The target is a DUF3841 domain-containing protein from Enterococcus: MKIYTIQPKDFLYFVDKEGYIMPQKYDWDKDTKEWLSDMKDVYQWMANQYSNRTNLPLDRYLIWVYFRMRDVSWKYVDFDKHNVFCFEVPNKLLYKNFLWSDLIDWHSHLNHIENWETKTDIFDFDLKKHSKNIVPQGVTTRLKKEWIKKVYKKT

The starting design is an 80-residue minibinder: GEEEVVEKIAEAFLKDFKENPEKFKSSDIFPPPAPKIFFKLRLFVEKNLPEAFRPKFKELYEEIYRKVFTTAFEEGIFQN

Predicted structure:
């Protein structure tokens, strides 16, 4: 199945011995660093959910992905610094090595909805149950460079 | 009341967001939707929330945030 991710132009340059992409540390601007610091608890909680559910170590930065081409916010992508990458991932691995949720449910957690730490069922997401108002988003540490199908660049 | 303030601020931010896409493009990409957009929403609420509501800033900001996102997805703003 095809998945989509917005990443720096050098995203494919760094891979491990097995061909898995190793995302590099991104130098966020001051405003973004402040926001990420404020949301650190939710992001750390999500990373722990990922590791627990996939049984994969948190040995590299998580890669956020979209399931559909239409789920990418194309007009807000800064193509001067980024590309949109399309990967074809074996179907079995999309369920095994990824943590999926609805975009709105994830943003509710970012806003510290009541009892958010115990509401782990947002990750019991079925990829087959997507619609205009249900937007699958996923995270993974295991994305192979060889699965690349297309790179969208602004000319 | 509180509901009216939430709707007014969310509507004003959504209008600016929809009409000025270059203003909200992120050079610092990260899913889900660029962090810069959310930081701009936080700053907008800090500037525009009336003083009487400041003791409830966190609660009202979270309601405004949710309203902005659910409305934007219902209207297809992020996909268009």
């Amino acid at each position: 199945m095809k998945i989509y991710t917005i990443q720096p132009k050098d995203f494919l340059y760094f891979v491990d011995k097995e061909g898995y992409i190793m995302p590099q540390k991104y130098d966020w601007d001051k405003d973004t660093k402040e926001w990420l610091s404020d949301m650190k608890d939710v992001y750390q909680w999500m990373a722990n959910q990922y590791s627990n559910r996939t049984n994969l170590p948190l040995d590299r930065y998580l890669i956020w992905v979209y399931f559909r081409m239409r789920d990418v916010s194309w007009k807000y992508v800064d193509f001067d610094k980024h590309n949109v990458f399309c990967f074809e991932v074996p179907n079995k691995l999309l369920y095994k090595n990824f943590l999926w949720s609805d975009l709105i449910d994830w943003h509710s957690h970012l806003n510290h909805i009541e009892n958010w730490e115990t509401k782990t069922d947002i990750f019991d997401f079925d990829l087959k149950k997507h619609s205009k108002n249900i937007v699958p988003q996923g995270v993974t540490t295991r994305l192979k460079k060889e699965w690349i199908k297309k790179v969208y660049k602004k000319t | 009341g509180e509901e009216e303030v939430v709707e007014k601020i969310a509507e004003a931010f959504l209008k600016d967001f929809k009409e000025n896409p270059e203003k909200f493009k992120s050079s610092d990409i990260f899913p889900p939707p660029a962090p810069k957009i959310f930081f701009k929403l936080r700053l907008f609420v800090e500037k525009n929330l009336p003083e009487a509501f400041r003791p409830k800033f966190k609660e009202l900001y979270e309601e405004i945030y949710r309203k902005v996102f659910t409305t934007a997805f219902e209207e297809g703003i992020f996909q268009n």

The site combines aromatic side chains, including target W28, W35 and Y76, with acidic D29 and D38 and a helix carrying L103 and H107. Binder F17, P21, F24 and K25 gather around target Y76. The binder's second helix lies against target W35, and its third against target L103 and H107. All structures and binding changes here are computed by a model, not measured.

Each trial edits the parent, meaning the best binder so far.

## Trial 1: P21F

Scoring P21F suggests poorer binding to the target. In the parent, this loop proline rests against target K75 and Y76. The variant cannot be placed reliably, so its contacts are unknown, but the loop may need proline's rigidity or lack room for a phenyl ring. P21 stays.

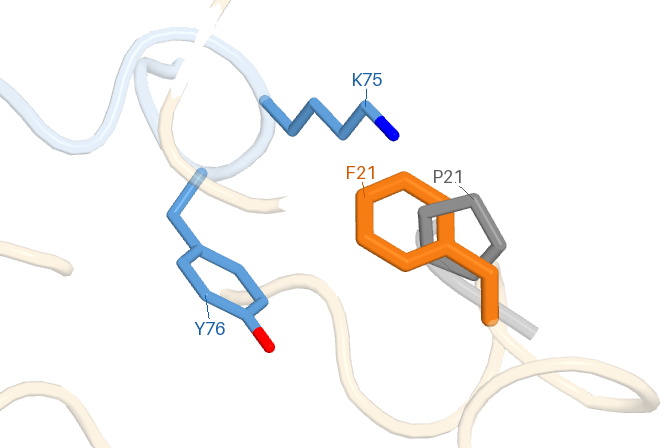
P21F is shown with the old side chain in gray, the new one in orange, and target K75 and Y76 in blue. Only one of the repeated predictions is pictured each time, with dashes for its possible hydrogen bonds; the text counts only contacts that most of the models share.

## Trial 2: P33S

In the P33S variant, the predicted interaction with the target is strengthened. The proline, in the binder's second helix, only grazes target Y66 and H107. Serine hydrogen bonds to target Y43 and sits against W64, so its hydroxyl may provide a better anchor. Elsewhere, binder F78 gains a backbone hydrogen bond with target W74, and binder D28 escapes the like charge of target D29, although binder R42 loses its salt bridge to target D38. P33S is carried forward.

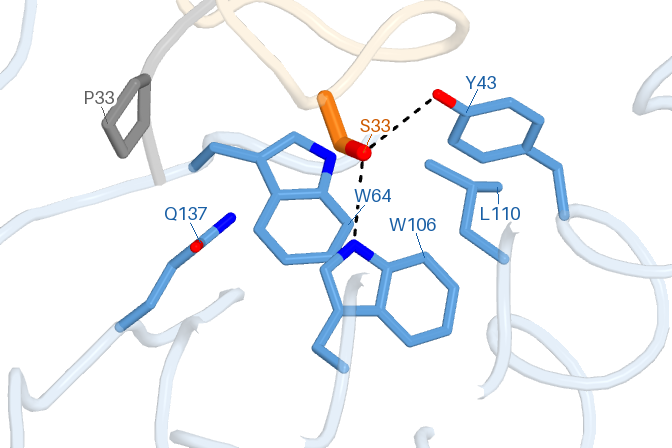
P33S is shown near target Y43, W64 and W106, with the old binder laid onto the new pose.

## Trial 3: F78L

F78L is predicted to render the binder less potent at binding the target. Either loop residue contacts target S73 and Y76 and forms backbone hydrogen bonds with W74 and K75. Binder K25 loses contact with target V77, but the local contacts do not explain the decline. The parent stands.

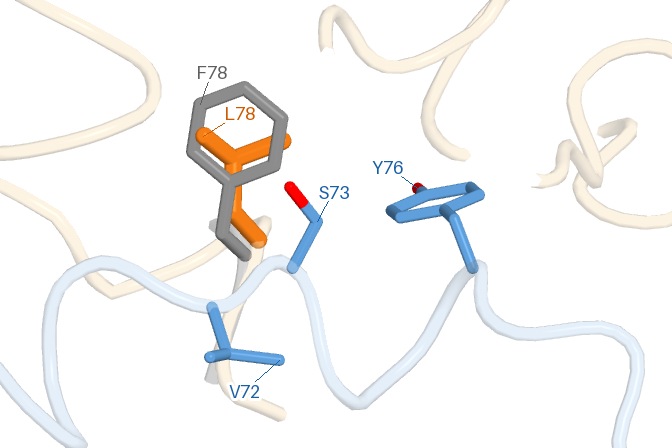
F78L is shown beside target V72, S73 and Y76.

## Trial 4: E74T

For the E74T variant, modelled binding is about on par with the parent's. The third-helix glutamate hydrogen bonds to target N133, which the shorter threonine hardly reaches. The backbone bond between binder F78 and target W74 also disappears, suggesting that neither bond is decisive here. The edit is not kept.

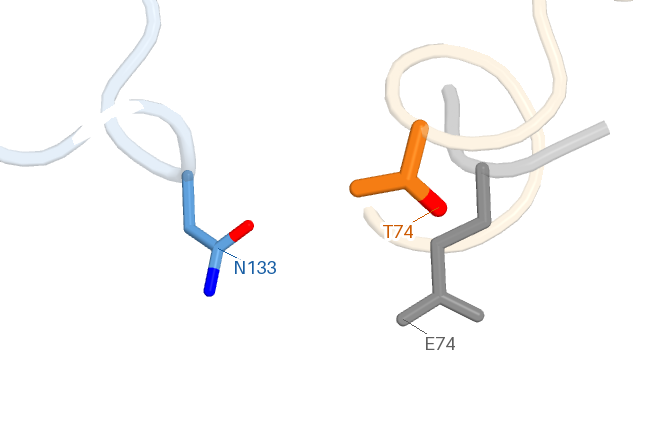
E74T is shown next to target N133.

## Trial 5: P31I + F38L

Scoring P31I + F38L suggests much poorer binding. In the parent, loop residue P31 contacts target L36, and second-helix F38 contacts target H107. No dependable pose emerges for the variant. A looser loop or lost aromatic packing could contribute, but the two effects cannot be separated. Both edits are dropped.

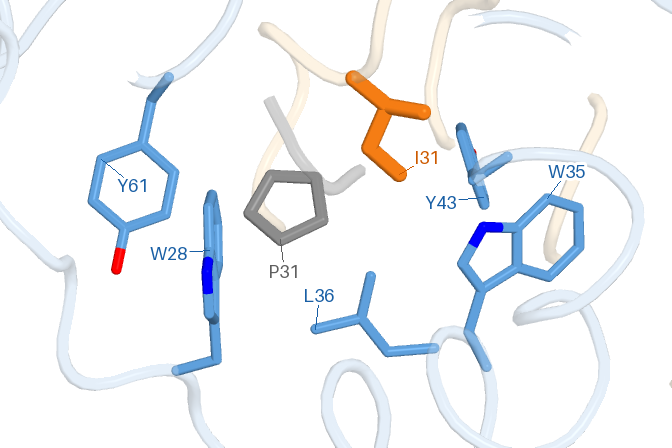
P31I is shown near target W28, W35 and L36, with the variant laid onto the parent's pose.

## Trial 6: I77Y

With I77Y, the computed interaction is roughly preserved. The loop isoleucine lies against target Y76, whereas the larger tyrosine only brushes K75 and Y76. Binder F38 gains contact with target L110, perhaps offsetting the contacts that binder K25 and F69 lose with target V77 and I104, respectively. I77 stays.

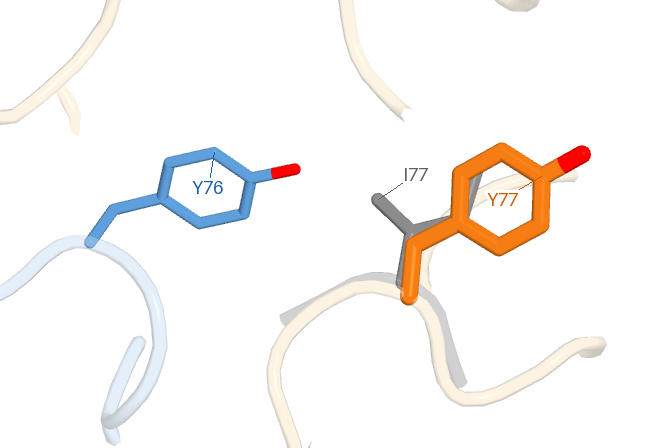
I77Y is shown beside target Y76.

## Trial 7: P35G + K36M + K40R + F69D

P35G + K36M + K40R + F69D is expected to make the binder far less potent. In the parent, second-helix K36 forms a salt bridge with target D29, and third-helix F69 covers target L103 and I104. Binder P35 and K40 make no lasting contact.

The variant's placement is uncertain. Removing a charge pair, putting a carboxylate against hydrocarbon and adding a flexible glycine are all plausible costs, though none is isolated. The set is discarded.

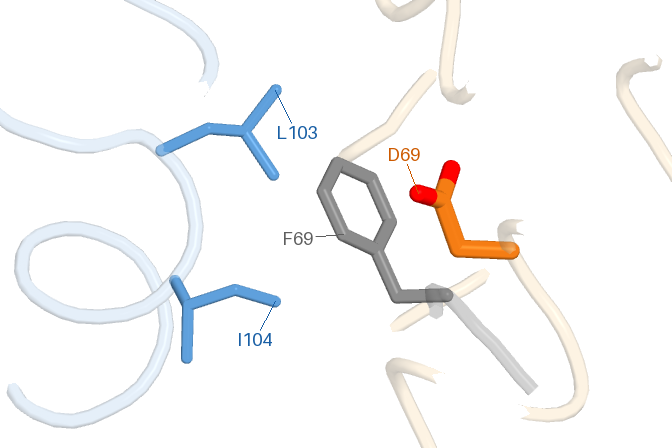
F69D is shown with target L103 and I104.

## Trial 8: E62R

For E62R, predicted binding is weaker than the parent's. The third-helix glutamate leans on target I113. Arginine is longer and oppositely charged, and either property might fit poorly, but without a trustworthy pose the cause remains open. E62 stays.

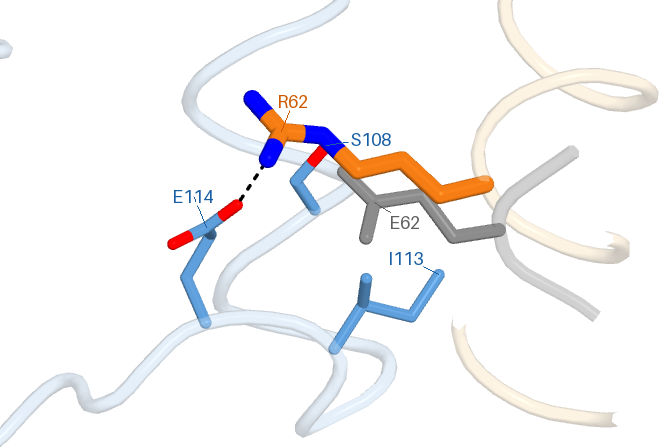
E62R is shown near target S108, I113 and E114.

## Trial 9: F69M

Scoring F69M suggests better binding. Phenylalanine contacts target L103 and I104, while methionine keeps only I104. Binder F38 gains contact with target L110, and binder K25 loses target V77. The flexible, still hydrophobic side chain may let this parent's helices settle differently, though the contacts offer no clear explanation. F69M is carried forward.

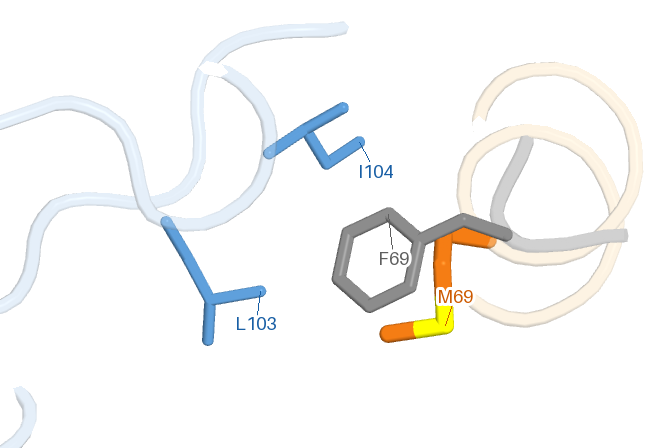
F69M is shown against target L103 and I104.

## Trial 10: P32D

In the P32D variant, the modelled interaction is about unchanged. The loop proline nestles among target Y43, W64 and W106. Aspartate retains only W64, which binder P31 now also touches, possibly compensating. The parent keeps its proline.

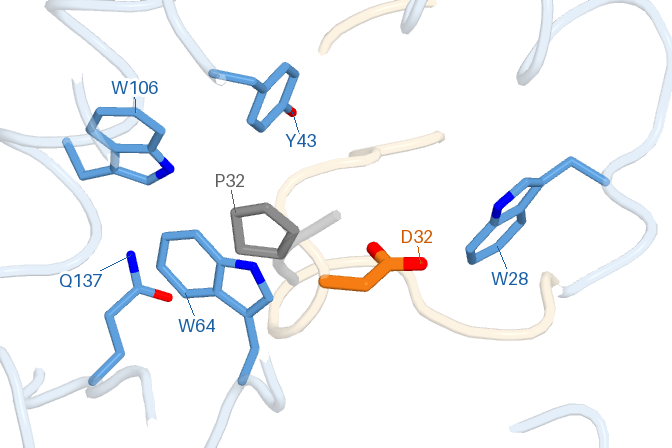
P32D is shown among target Y43, W64 and W106.

## Trial 11: F78L

F78L, now on the parent carrying M69, is predicted to render the binder far less potent. Phenylalanine again contacts target S73 and Y76 and pairs with the backbone of W74 and K75, but this time the leucine variant has no reliable placement. The steeper drop than in trial 3 suggests that the edit's effect depends on the rest of the binder. It is not kept.

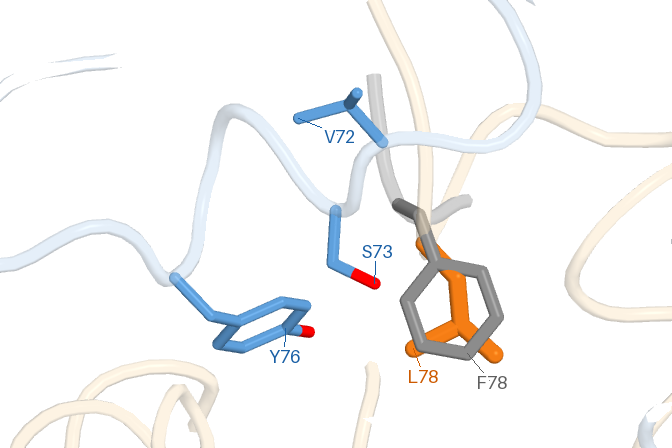
F78L is shown near target V72, S73 and Y76.

## Trial 12: F17L + Y61L + Y65L + M69F

For F17L + Y61L + Y65L + M69F, computed binding is stronger than the parent's. In the binder's first helix, L17 preserves the packing and backbone hydrogen bond with target Y76. In the third, L61 still meets target N111. Binder L65 gives up tyrosine's hydrogen bond to target H107 but lies against both H107 and S108. Binder F69 regains target L103, while binder R66 loses its hydrogen bond to target S108.

Leucine appears sufficient where it replaces these rings, and may leave more room for F69. No single edit can be credited, and all four are carried forward.

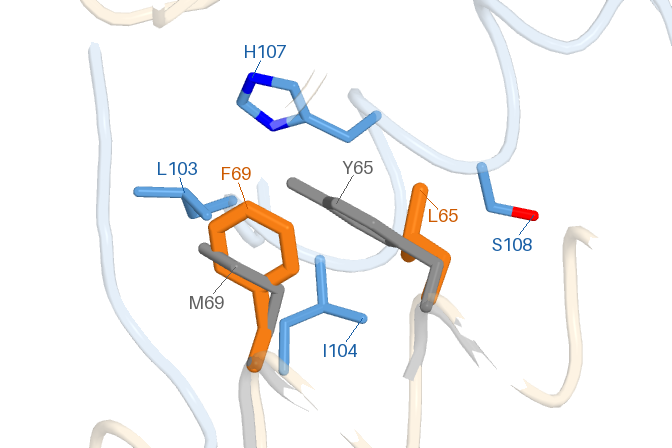
Y65L and M69F are shown with target L103, I104, H107 and S108.

## Trial 13: F38N + F78L

Scoring F38N + F78L suggests better binding. Binder N38 gives up the ring's contacts with target W35 and L110, keeps H107 and hydrogen bonds to N111. Binder L78 makes the same contacts as F78. Elsewhere, binder S27 and S33 gain hydrogen bonds to target Y26 and S73, and binder F39 reaches target M39. Binder P31 and E62 lose packing against target W28 and S108, respectively.

Since F78L alone fares poorly on earlier parents, the new amide is a plausible source of the gain, but F38N is not tested alone. Both edits are carried forward.

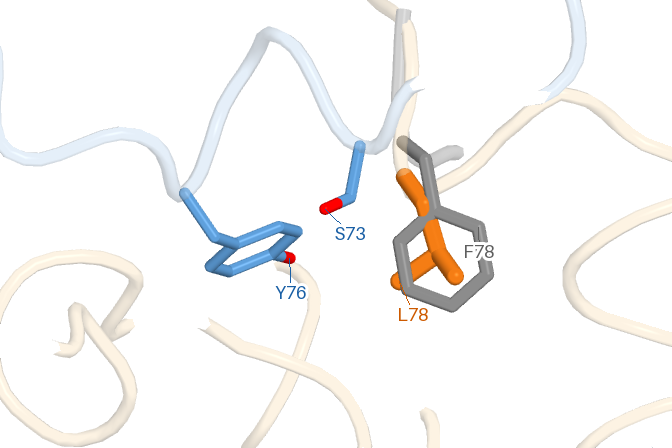
F78L is shown alongside target S73 and Y76.

## Trial 14: P32D

With P32D on this parent, the predicted interaction is strengthened. Here the proline has no stable target contact, whereas aspartate fits against target I6 and Y66 and hydrogen bonds to Y66. Binder F73 also gains target D71, while binder S27 loses its bond to target Y26. A carboxylate suits a tyrosine hydroxyl, and unlike in trial 10 the position has no aromatic packing to surrender, which may explain the difference. P32D is carried forward.

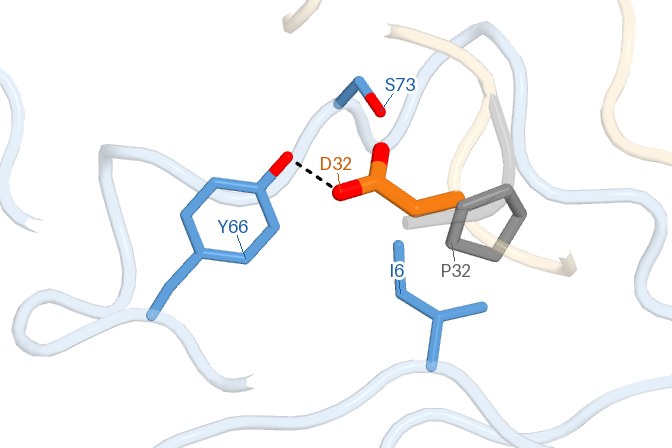
P32D is shown with target I6, Y66 and S73.

## Trial 15: I29K + N38Q + F69M + L78F

I29K + N38Q + F69M + L78F is expected to leave the binder far less potent. In the binder's loop, K29 keeps target W28 but trades T32 for D27. Its neighbour F30 leaves target Y43 and gains W28 and T32. Binder Q38 and F78 retain their predecessors' contacts, while binder M69 loses target L103 and binder Q79 loses target W74.

Replacing a hydrophobic residue with a charged one may unsettle the loop, although the cause is not isolated. None of the edits is kept.

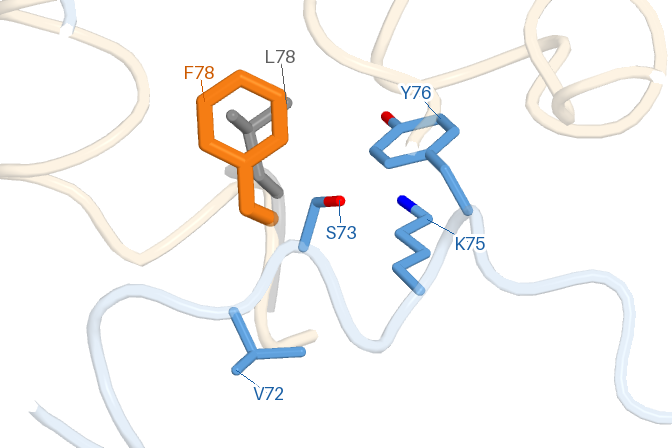
L78F is shown beside target V72, S73, K75 and Y76.

## Trial 16: I29L

For I29L, modelled binding is about level with the parent's. Leucine keeps isoleucine's contacts with target W28 and T32 and adds L36, without evident benefit. The position seems to accept either hydrophobic shape, and I29 stays.

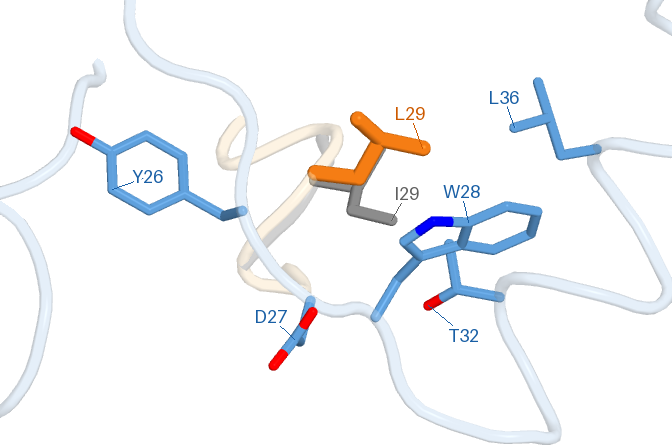
I29L is shown near target W28, T32 and L36.

## Trial 17: E62A + L65Y

Scoring E62A + L65Y suggests much poorer binding. Alanine loses the glutamate's hydrogen bond to target S108 and its contact with I113. Tyrosine stays against target H107, adding a hydrogen bond to it and a contact with I104. Losing binder E62 is a plausible cost, consistent with trial 8, but tyrosine's bulk may also matter. Both edits are dropped.

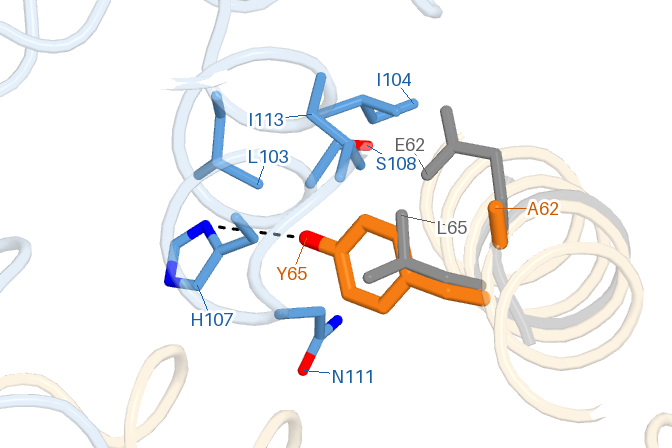
E62A and L65Y are shown with target I104, H107, S108 and I113.

## The resulting design

The best design is the variant from trial 14: GEEEVVEKIAEAFLKDLKENPEKFKSSDIFPDSAPKINFKLRLFVEKNLPEAFRPKFKELLEEILRKVFTTAFEEGILQN

It carries F17L + P32D + P33S + F38N + Y61L + Y65L + F78L. It is predicted to bind far better than the start, and its interface is modelled with confidence.

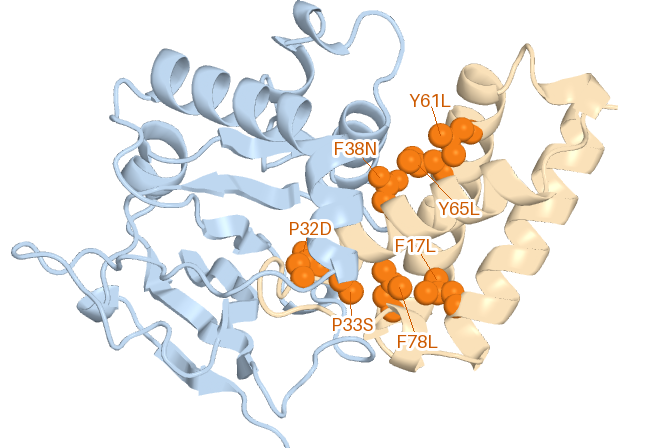
The final complex is shown with the target in pale blue, the binder in pale orange, and side chains that differ from the start as orange spheres.

## What the target wants

The predictions favor hydrophobic packing interspersed with short polar side chains that reach specific partners. Binder L17, P21, F24 and L78 surround target Y76, and the L78 backbone pairs with target W74 and K75. Binder I29, F30 and F39 cover the region around target W28 and W35. Along the binder's third helix, L61, L65, F69 and F73 meet the target helix running from L103 to N111.

Among the binder's polar positions, the predictions favor serine at 33, aspartate at 32 when it can reach target Y66, and glutamate at 62 beside target S108 and I113. Asparagine at 38, bonded to target N111, is favored together with leucine at 78. Binder R42 and R66 add salt bridges to target D38 and D105.

The predictions argue against phenylalanine at binder position 21 and arginine at 62. Less certainly, because the evidence comes from combined edits, they also disfavor lysine at 29, aspartate at 69, alanine at 62 and replacing P31. Preferences at positions 32 and 78, and possibly 69, depend on the surrounding design, so an edit there is worth testing again whenever the parent changes.